# Side-chain swaps in a minibinder for a nucleoside triphosphate pyrophosphatase

The target is a nucleoside triphosphate pyrophosphatase from the Parcubacteria group.

Target sequence: MKIILGSQSENRKHILTEAGYVFDVMVSNIDEKAIRHEDLYELPLRLSKAKAEALLPRIKEPAFLITADQVVVWNGELREKPANAEEARRYLETFSGSEYPAECVNGITVTNTENGKSLTEREMSKVFFSQIPQETIEMFLQSGIGFQKAGGFDANHPILKSFTRIEGTLDSVLGMPLDLVKRLLNEVT

Starting binder: SAFIKIFDTFSIDDKRIVLYDDFRFYYSKKKAGEPFDPKAKKLLLYAMDFFGKTEDELSEYVENN

Computed backbone of the complex, before any changes:
């Protein structure tokens, strides 16, 4: 049965491709900032569901639809995509050497359009940062990569990867927790 | 400079990623008509030399990828 990924994330596409999946991409274009929740750990579940609900009317064939959202929570602070260089710098400066990890909280929704089953589940990994030299922070900001990422970082990027320690999995940190996705695909069959 | 010192520690494949990302970000700002840091010019020249491409050739590559 066809797999549809409801994300344009390069990391998510790469992870699924490297795992041997063949899939189509659809973009939901929902207003993500209009969806809020007091519990920051619930927010990505609600967002992944909302993405699925927006895409499902457009799917006219038997398919597995995978939608995902990731938020980063640091010491109780929600850290979305940085709005500007000043915010991006602040994120990295406060991650640097912190006792608190960047908590990468995934919400994954898998929907079988043939039988109507839909499952949503949370999955989390943590990134601890060692001291990041200020010149390395500026080098990463210059790459522009962080502006497209919740939390303003990419733990696998050459500039940052030597300053990170992951509790969990790299695919989870990058936004596509493969073990969870594989399990949900089986469970909606 | 501190950039070159850090950059020189990377593998050839990682250097390719870093320079491509820097050029893509520069190009996106230029395309949008946004001002860019004149100090980025040295980095642009380094990327052009590394890839063996003119600025126009790199720009075309970004457009196609």
């Amino acid at each position: 049965m066809k797999i549809i990924l409801g994300s344009q994330s390069e990391n998510r596409k790469h992870i699924l491709t490297e795992a041997g999946y063949v899939f189509d991409v659809m973009v939901s274009n929902i207003d993500e900032k209009a969806i809020r929740h007091e519990d920051l750990y619930e927010l990505p579940l609600r967002l992944s569901k909302a993405k699925a609900e927006a895409l499902l009317p457009r799917i006219k064939e038997p398919a597995f639809l995978i939608t995902a959202d990731q938020v980063v929570v640091w010491n109780g602070e929600l850290r979305e995509k940085p709005a500007n260089a000043e915010e991006a710098r602040r994120y990295l400066e406060t991650f640097s050497g912190s006792e608190y990890p960047a908590e990468c909280v995934n919400g994954i929704t898998v929907t079988n359009t043939e039988n109507g089953k839909s499952l949503t589940e949370r999955e989390m990994s943590k990134v601890f940062f060692s001291q990041i030299p200020q010149e390395t922070i500026e080098m990463f900001l210059q790459s522009g990569i962080g502006f497209q990422k919740a939390g303003g970082f990419d733990a696998n990027h050459p500039i940052l990867k030597s300053f990170t320690r992951i509790e969990g999995t790299l695919d989870s940190v990058l936004g596509m927790p493969l073990d969870l996705v594989k399990r949900l695909l089986n469970e909606v069959t | 400079s501190a950039f070159i010192k850090i950059f020189d520690t990377f593998s050839i494949d990682d250097k390719r990623i870093v320079l491509y990302d820097d050029f893509r970000f520069y190009y996106s700002k230029k395309k949008a008509g946004e001002p860019f840091d004149p100090k980025a010019k040295k980095l642009l020249l380094y990327a052009m030399d590394f890839f063996g491409k003119t600025e126009d050739e790199l720009s075309e590559y970004v457009e196609n990828n």

All structures and binding outcomes here come from computer prediction, not from laboratory measurement.

## 1. D21T and F25I

The binder swaps D21T and F25I made predicted affinity fall sharply. In the binder's second helix, D21 had hydrogen-bonded to target H157 and touched I145, while F25 lay against target S143, G144 and F147. The new design could not be placed confidently. Its short, branched side chains may have lacked the reach for these contacts.

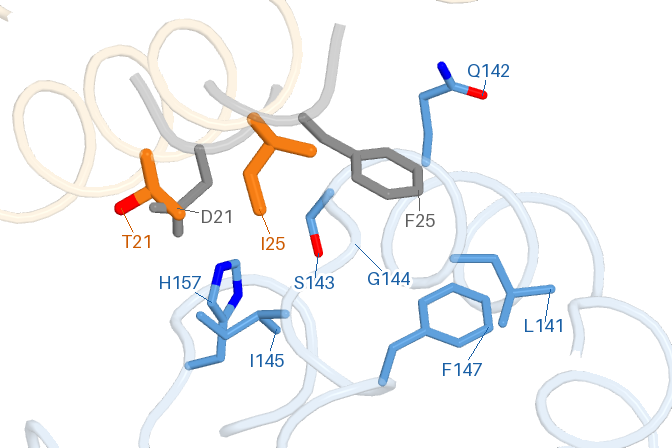
D21T and F25I near target S143, G144, I145, F147 and H157, with old side chains gray, new ones orange and target residues blue. Each close-up shows one of several predicted models, with close polar atoms joined by dashes; the discussion ignores those that don't recur across predictions.

## 2. F3Y and S11D

With F3Y and S11D, the design was expected to be a much weaker binder than the start. F3, in the first helix, had rested on target M139, whereas loop residue S11 had no lasting contact. No reliable complex emerged to show whether the added hydroxyl or the added charge was responsible.

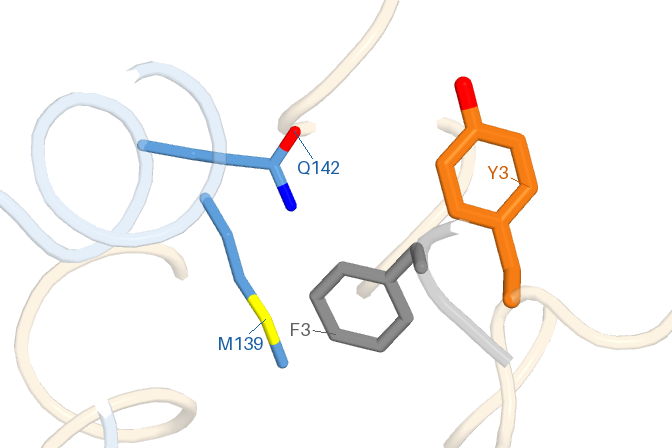
F3Y near target M139 and Q142, with the variant overlaid on the earlier pose.

## 3. F3Y and D13E

Pairing F3Y with D13E was predicted to be tolerated, with no real gain, so the starting design stayed. Y3 kept its ring on target M139 and also reached Q142. Binder position 13 made no steady contact either way. Tyrosine could evidently fit, which cast suspicion on S11D in design 2.

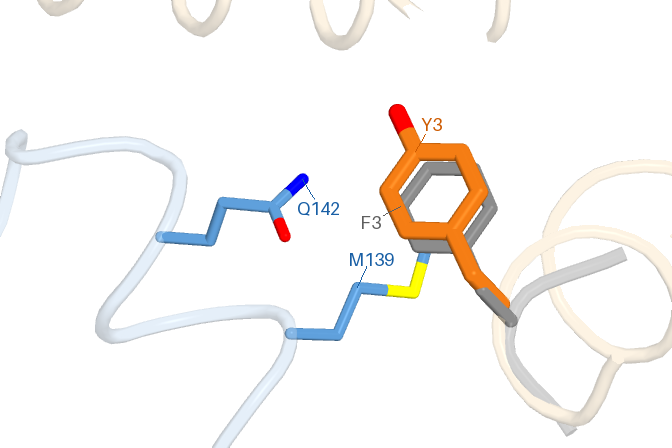
F3Y beside target M139 and Q142.

## 4. F10M and D21E

Computed binding went far down with F10M and D21E, and the binder's placement became uncertain. Loop residue F10 had covered the target's nonpolar M139, P158 and I159, where flexible methionine may be a poor substitute for a flat ring. Glutamate kept the charge of D21 but might have been too long for its hydrogen bond to target H157.

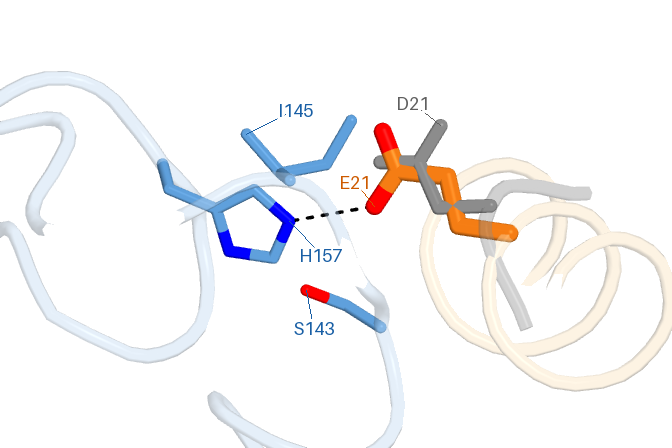
D21E near target S143, I145 and H157.

## 5. D14V and I17Q

D14V with I17Q was predicted to be severely damaging. Both original second-helix residues had touched target P158, and D14 had formed a salt bridge with target K161. Valine cannot pair with lysine, and glutamine is a more polar neighbor for proline. Without a trustworthy pose, either explanation remained possible.

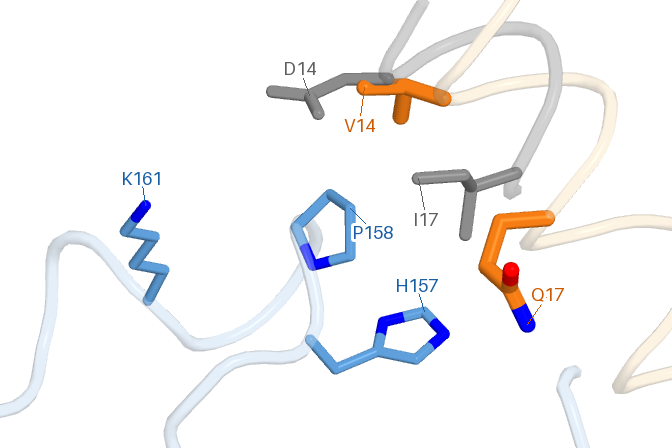
D14V and I17Q near target H157, P158 and K161.

## 6. F3H and D14N

Predicted affinity dropped steeply for F3H with D14N, again leaving no convincing binding arrangement. Histidine offered target M139 a smaller, more polar ring. Asparagine preserved the shape of binder D14 but removed the charge that attracted target K161.

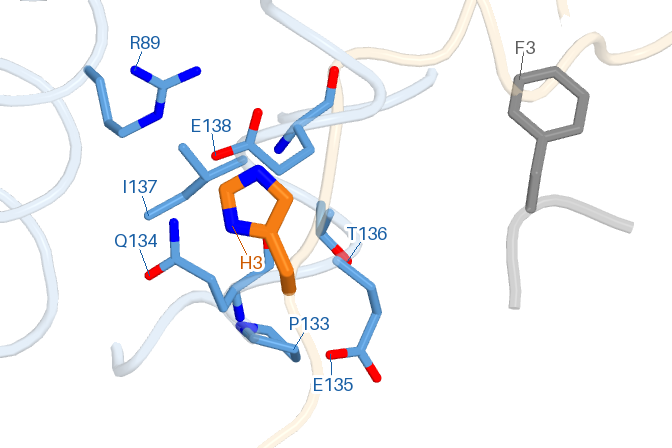
F3H near target P133 through E138, with the variant overlaid on the earlier pose.

## 7. D22F and E60D

D22F with E60D was expected to give a much stronger binder, and it became the best design so far. D22, in the second helix, had hydrogen-bonded to target Q142 and the backbone of S143. F22 instead lay against both and reached M139. Binder D37 gained contact with Q142, while F7 and F10 left M139.

Burying a ring probably paid better than keeping polar bonds that water could also supply. Binder position 60 had no steady contact, making D22F the likelier cause, though it was never tested alone.

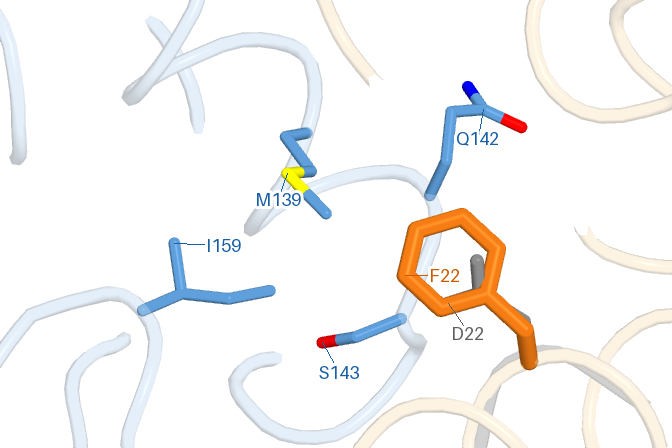
D22F among target M139, Q142, S143 and I159.

## 8. I6H and F25V

Against design 7, computed binding went down with I6H and F25V. In the first helix, I6 had contacted target E135, T136 and M139; H6 instead hydrogen-bonded to S162 and touched F163. V25 only grazed target Q142, S143 and G144 and lost F147, suggesting that valine was too small to cover this surface.

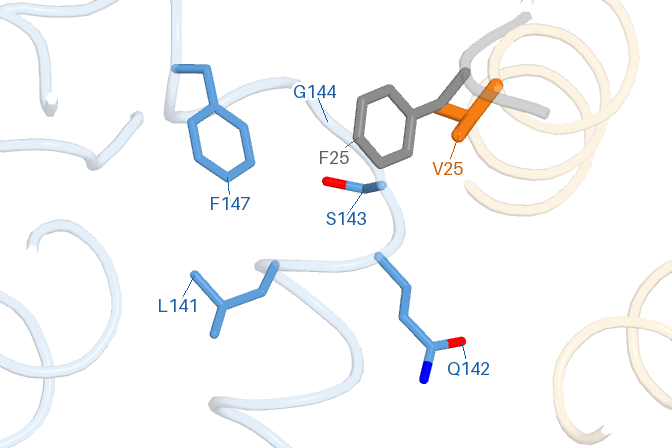
F25V beside target Q142, S143, G144 and F147.

## 9. I6W and F36L

I6W and F36L left predicted affinity about level, and design 7 was retained. W6 kept target T136 but traded E135 and M139 for I159 and F163, perhaps an even exchange of buried surface. In a binder loop, L36 lost only the faint contact F36 had made with target Q142.

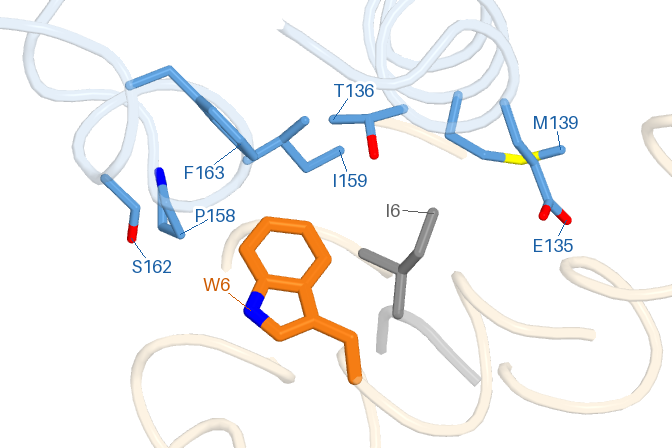
I6W near target T136, M139, I159 and F163.

## 10. P38D and K39E

The design with P38D and K39E was expected to be a weaker binder. Neither third-helix position held a steady contact before or after, although binder D37 lost target Q142 and F7 regained M139. The contacts gave no clear explanation. Repulsion from the target's acidic E135 and E138 was one possibility.

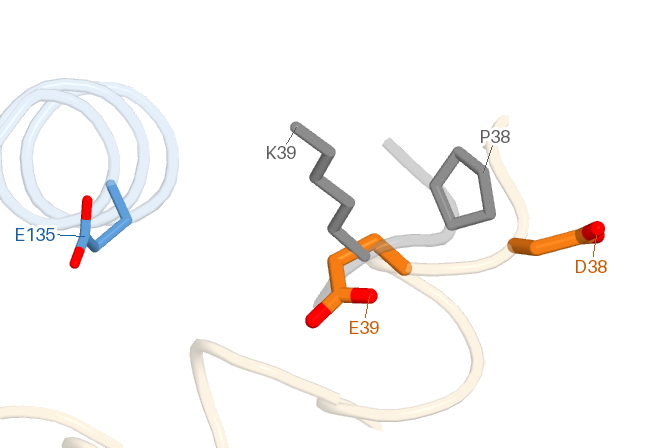
P38D and K39E, shown with target E135.

## 11. F3Y and D8N

Predicted affinity rose with F3Y and D8N, making this the best design so far. Y3 kept target E138 and M139 but left Q142, and binder position 8 remained without steady contact. Binder F22 gained target I159 and A40 gained Q142, while I6 lost E135 and V18 lost I159.

Since F3Y had brought no gain in design 3, the benefit may have depended on F22 or on removing a negative charge at position 8.

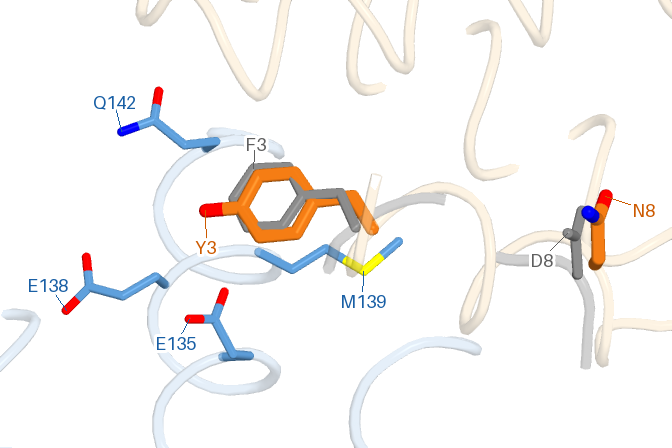
F3Y and D8N, shown with target E135, E138, M139 and Q142.

## 12. Y3Q and F7L

Relative to design 11, Y3Q with F7L was predicted to be damaging. Q3 kept target M139 and hydrogen-bonded to Q142 but lost E138, while L7 met M139 more fully than F7 had. However, binder F22 lost M139 and S143, and F10 lost P158. The new hydrogen bond apparently could not offset the reduced aromatic packing.

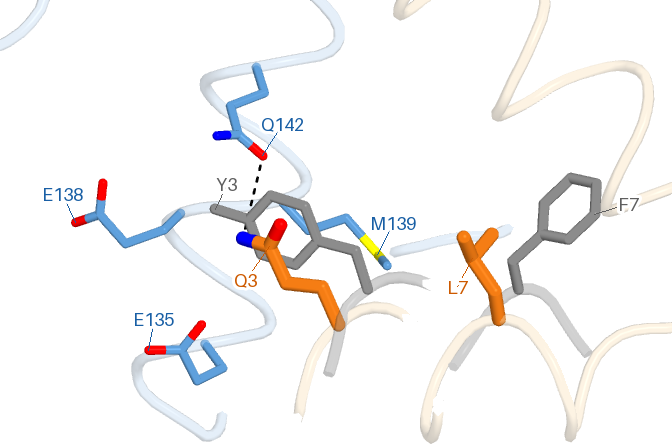
Y3Q and F7L near target E138, M139 and Q142.

## 13. Y3G and F36Y

Y3G and F36Y sent computed binding sharply down. G3 only skimmed target E135, T136 and M139. Y36 made no steady contact, and neighboring D37 lost target Q142. Glycine removed the ring that had covered M139 and may also have loosened the binder's first helix.

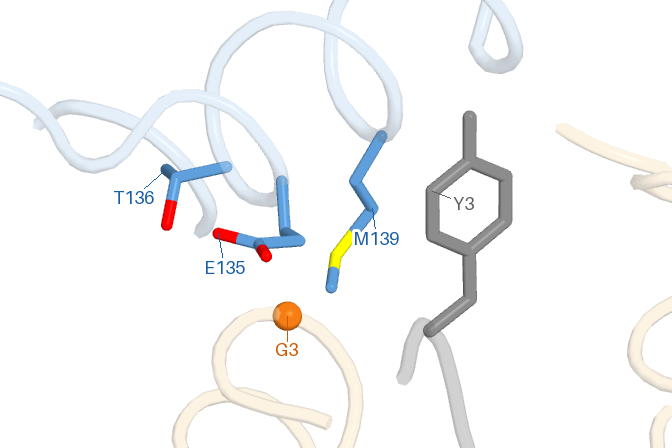
Y3G near target E135, T136 and M139, with the old binder overlaid on the new pose.

## 14. Y3F and K39R

With Y3F and K39R, predicted affinity fell far below that of design 11. R39 formed a salt bridge with target E138, where K39 had only brushed E135. F3 kept M139 but traded E138 for E135 and I159, and the binder's N-terminus hydrogen-bonded to E135. Binder I6 lost M139 and F10 lost I159.

Phenylalanine had served well in design 7, so R39 may have favored a poorer arrangement despite its salt bridge.

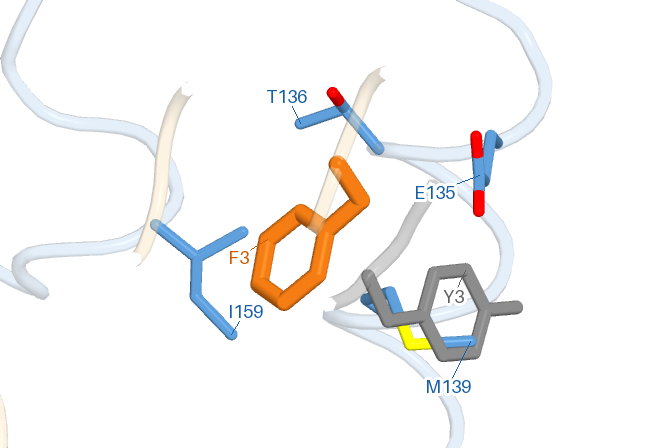
Y3F near target E135, T136, M139 and I159, with the old binder overlaid on the new pose.

## 15. F22L and A40Q

F22L with A40Q was expected to make a weaker binder. F22 had spanned target M139, Q142, S143 and I159, whereas L22 scarcely reached S143. Binder F25 also lost target F147. From the third helix, Q40 hydrogen-bonded to the target backbone at M139 and Q142, seemingly too little to replace the ring.

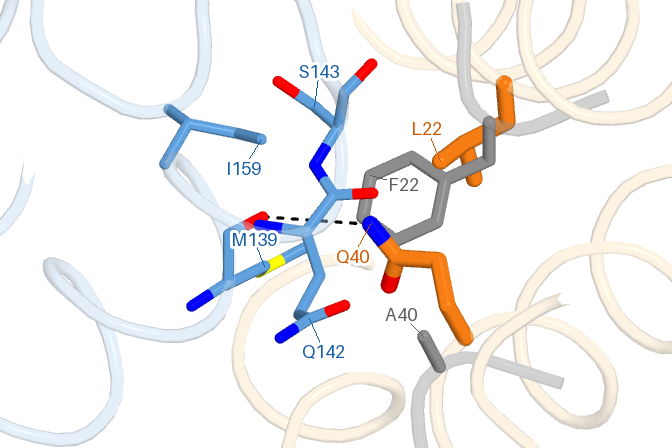
F22L and A40Q around target M139, Q142, S143 and I159.

## 16. D14I and F22L

Computed binding went down heavily with D14I and F22L. I14 still touched target P158 but could not form the salt bridge to K161. L22 retained only target Q142, and binder V18 lost P158. The larger drop than in design 15 suggested a cost for losing the aspartate, although the absence of Q40 could also have mattered.

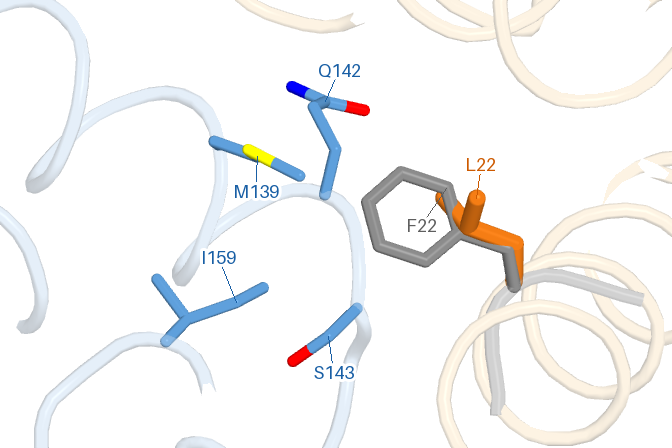
F22L beside target M139, Q142, S143 and I159.

## 17. D14E and V18Y

D14E together with V18Y was predicted to be highly damaging. E14 kept its charge and its contact with target P158, yet lost the salt bridge to K161. Y18 left P158 for target M139, S143, H157 and I159, hydrogen-bonding to the M139 backbone. Binder F22 lost M139, S143 and I159, suggesting that the rings competed for one space.

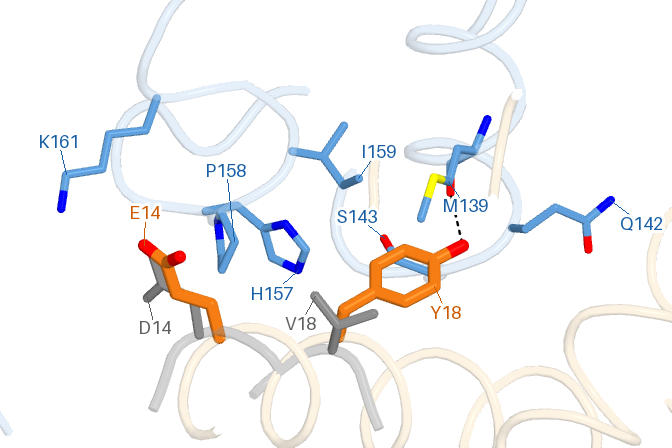
D14E and V18Y near target M139, S143, H157, P158, I159 and K161.

## What the predictions favor

Design 11 was the best overall, carrying F3Y, D8N, D22F and E60D. It had a confidently modelled interface and was expected to bind much more strongly than the start.

Final binder: SAYIKIFNTFSIDDKRIVLYDFFRFYYSKKKAGEPFDPKAKKLLLYAMDFFGKTEDELSDYVENN

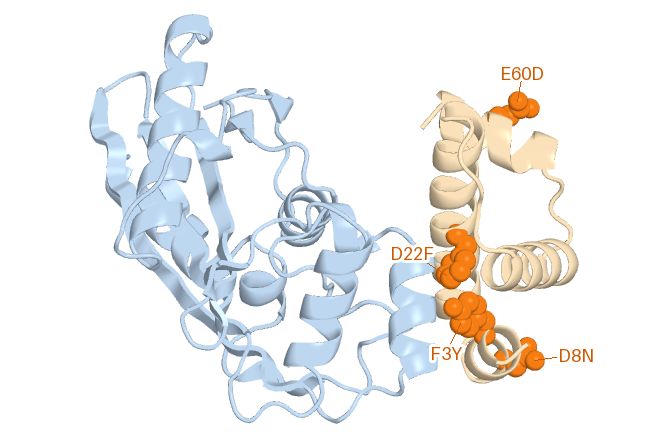
The final complex, with the target pale blue, the binder pale orange and side chains that differ from the start as orange spheres.

Because swaps came in pairs, preferences at single positions remain inferences. The predictions favor aromatic coverage of this target, above all binder F22 across target M139, Q142, S143 and I159. They also favor binder F25 on target G144 and F147, F10 on P158 and I159, and tyrosine or phenylalanine at position 3 on M139.

Nonpolar side chains complete the packing. Binder I6 rests on target M139, though tryptophan was tolerated there, and I17 and V18 sit against target P158. Binder D37 and A40 flank target Q142. The favored polar anchors are binder D14, paired with target K161, and D21, hydrogen-bonded to target H157. Every design replacing either aspartate, even with glutamate, had much lower predicted affinity.

The predictions argue against shrinking the interface rings, crowding F22 with a large residue at position 18, adding acids at binder positions 11, 38 and 39, and giving up nonpolar packing for a new hydrogen bond or salt bridge.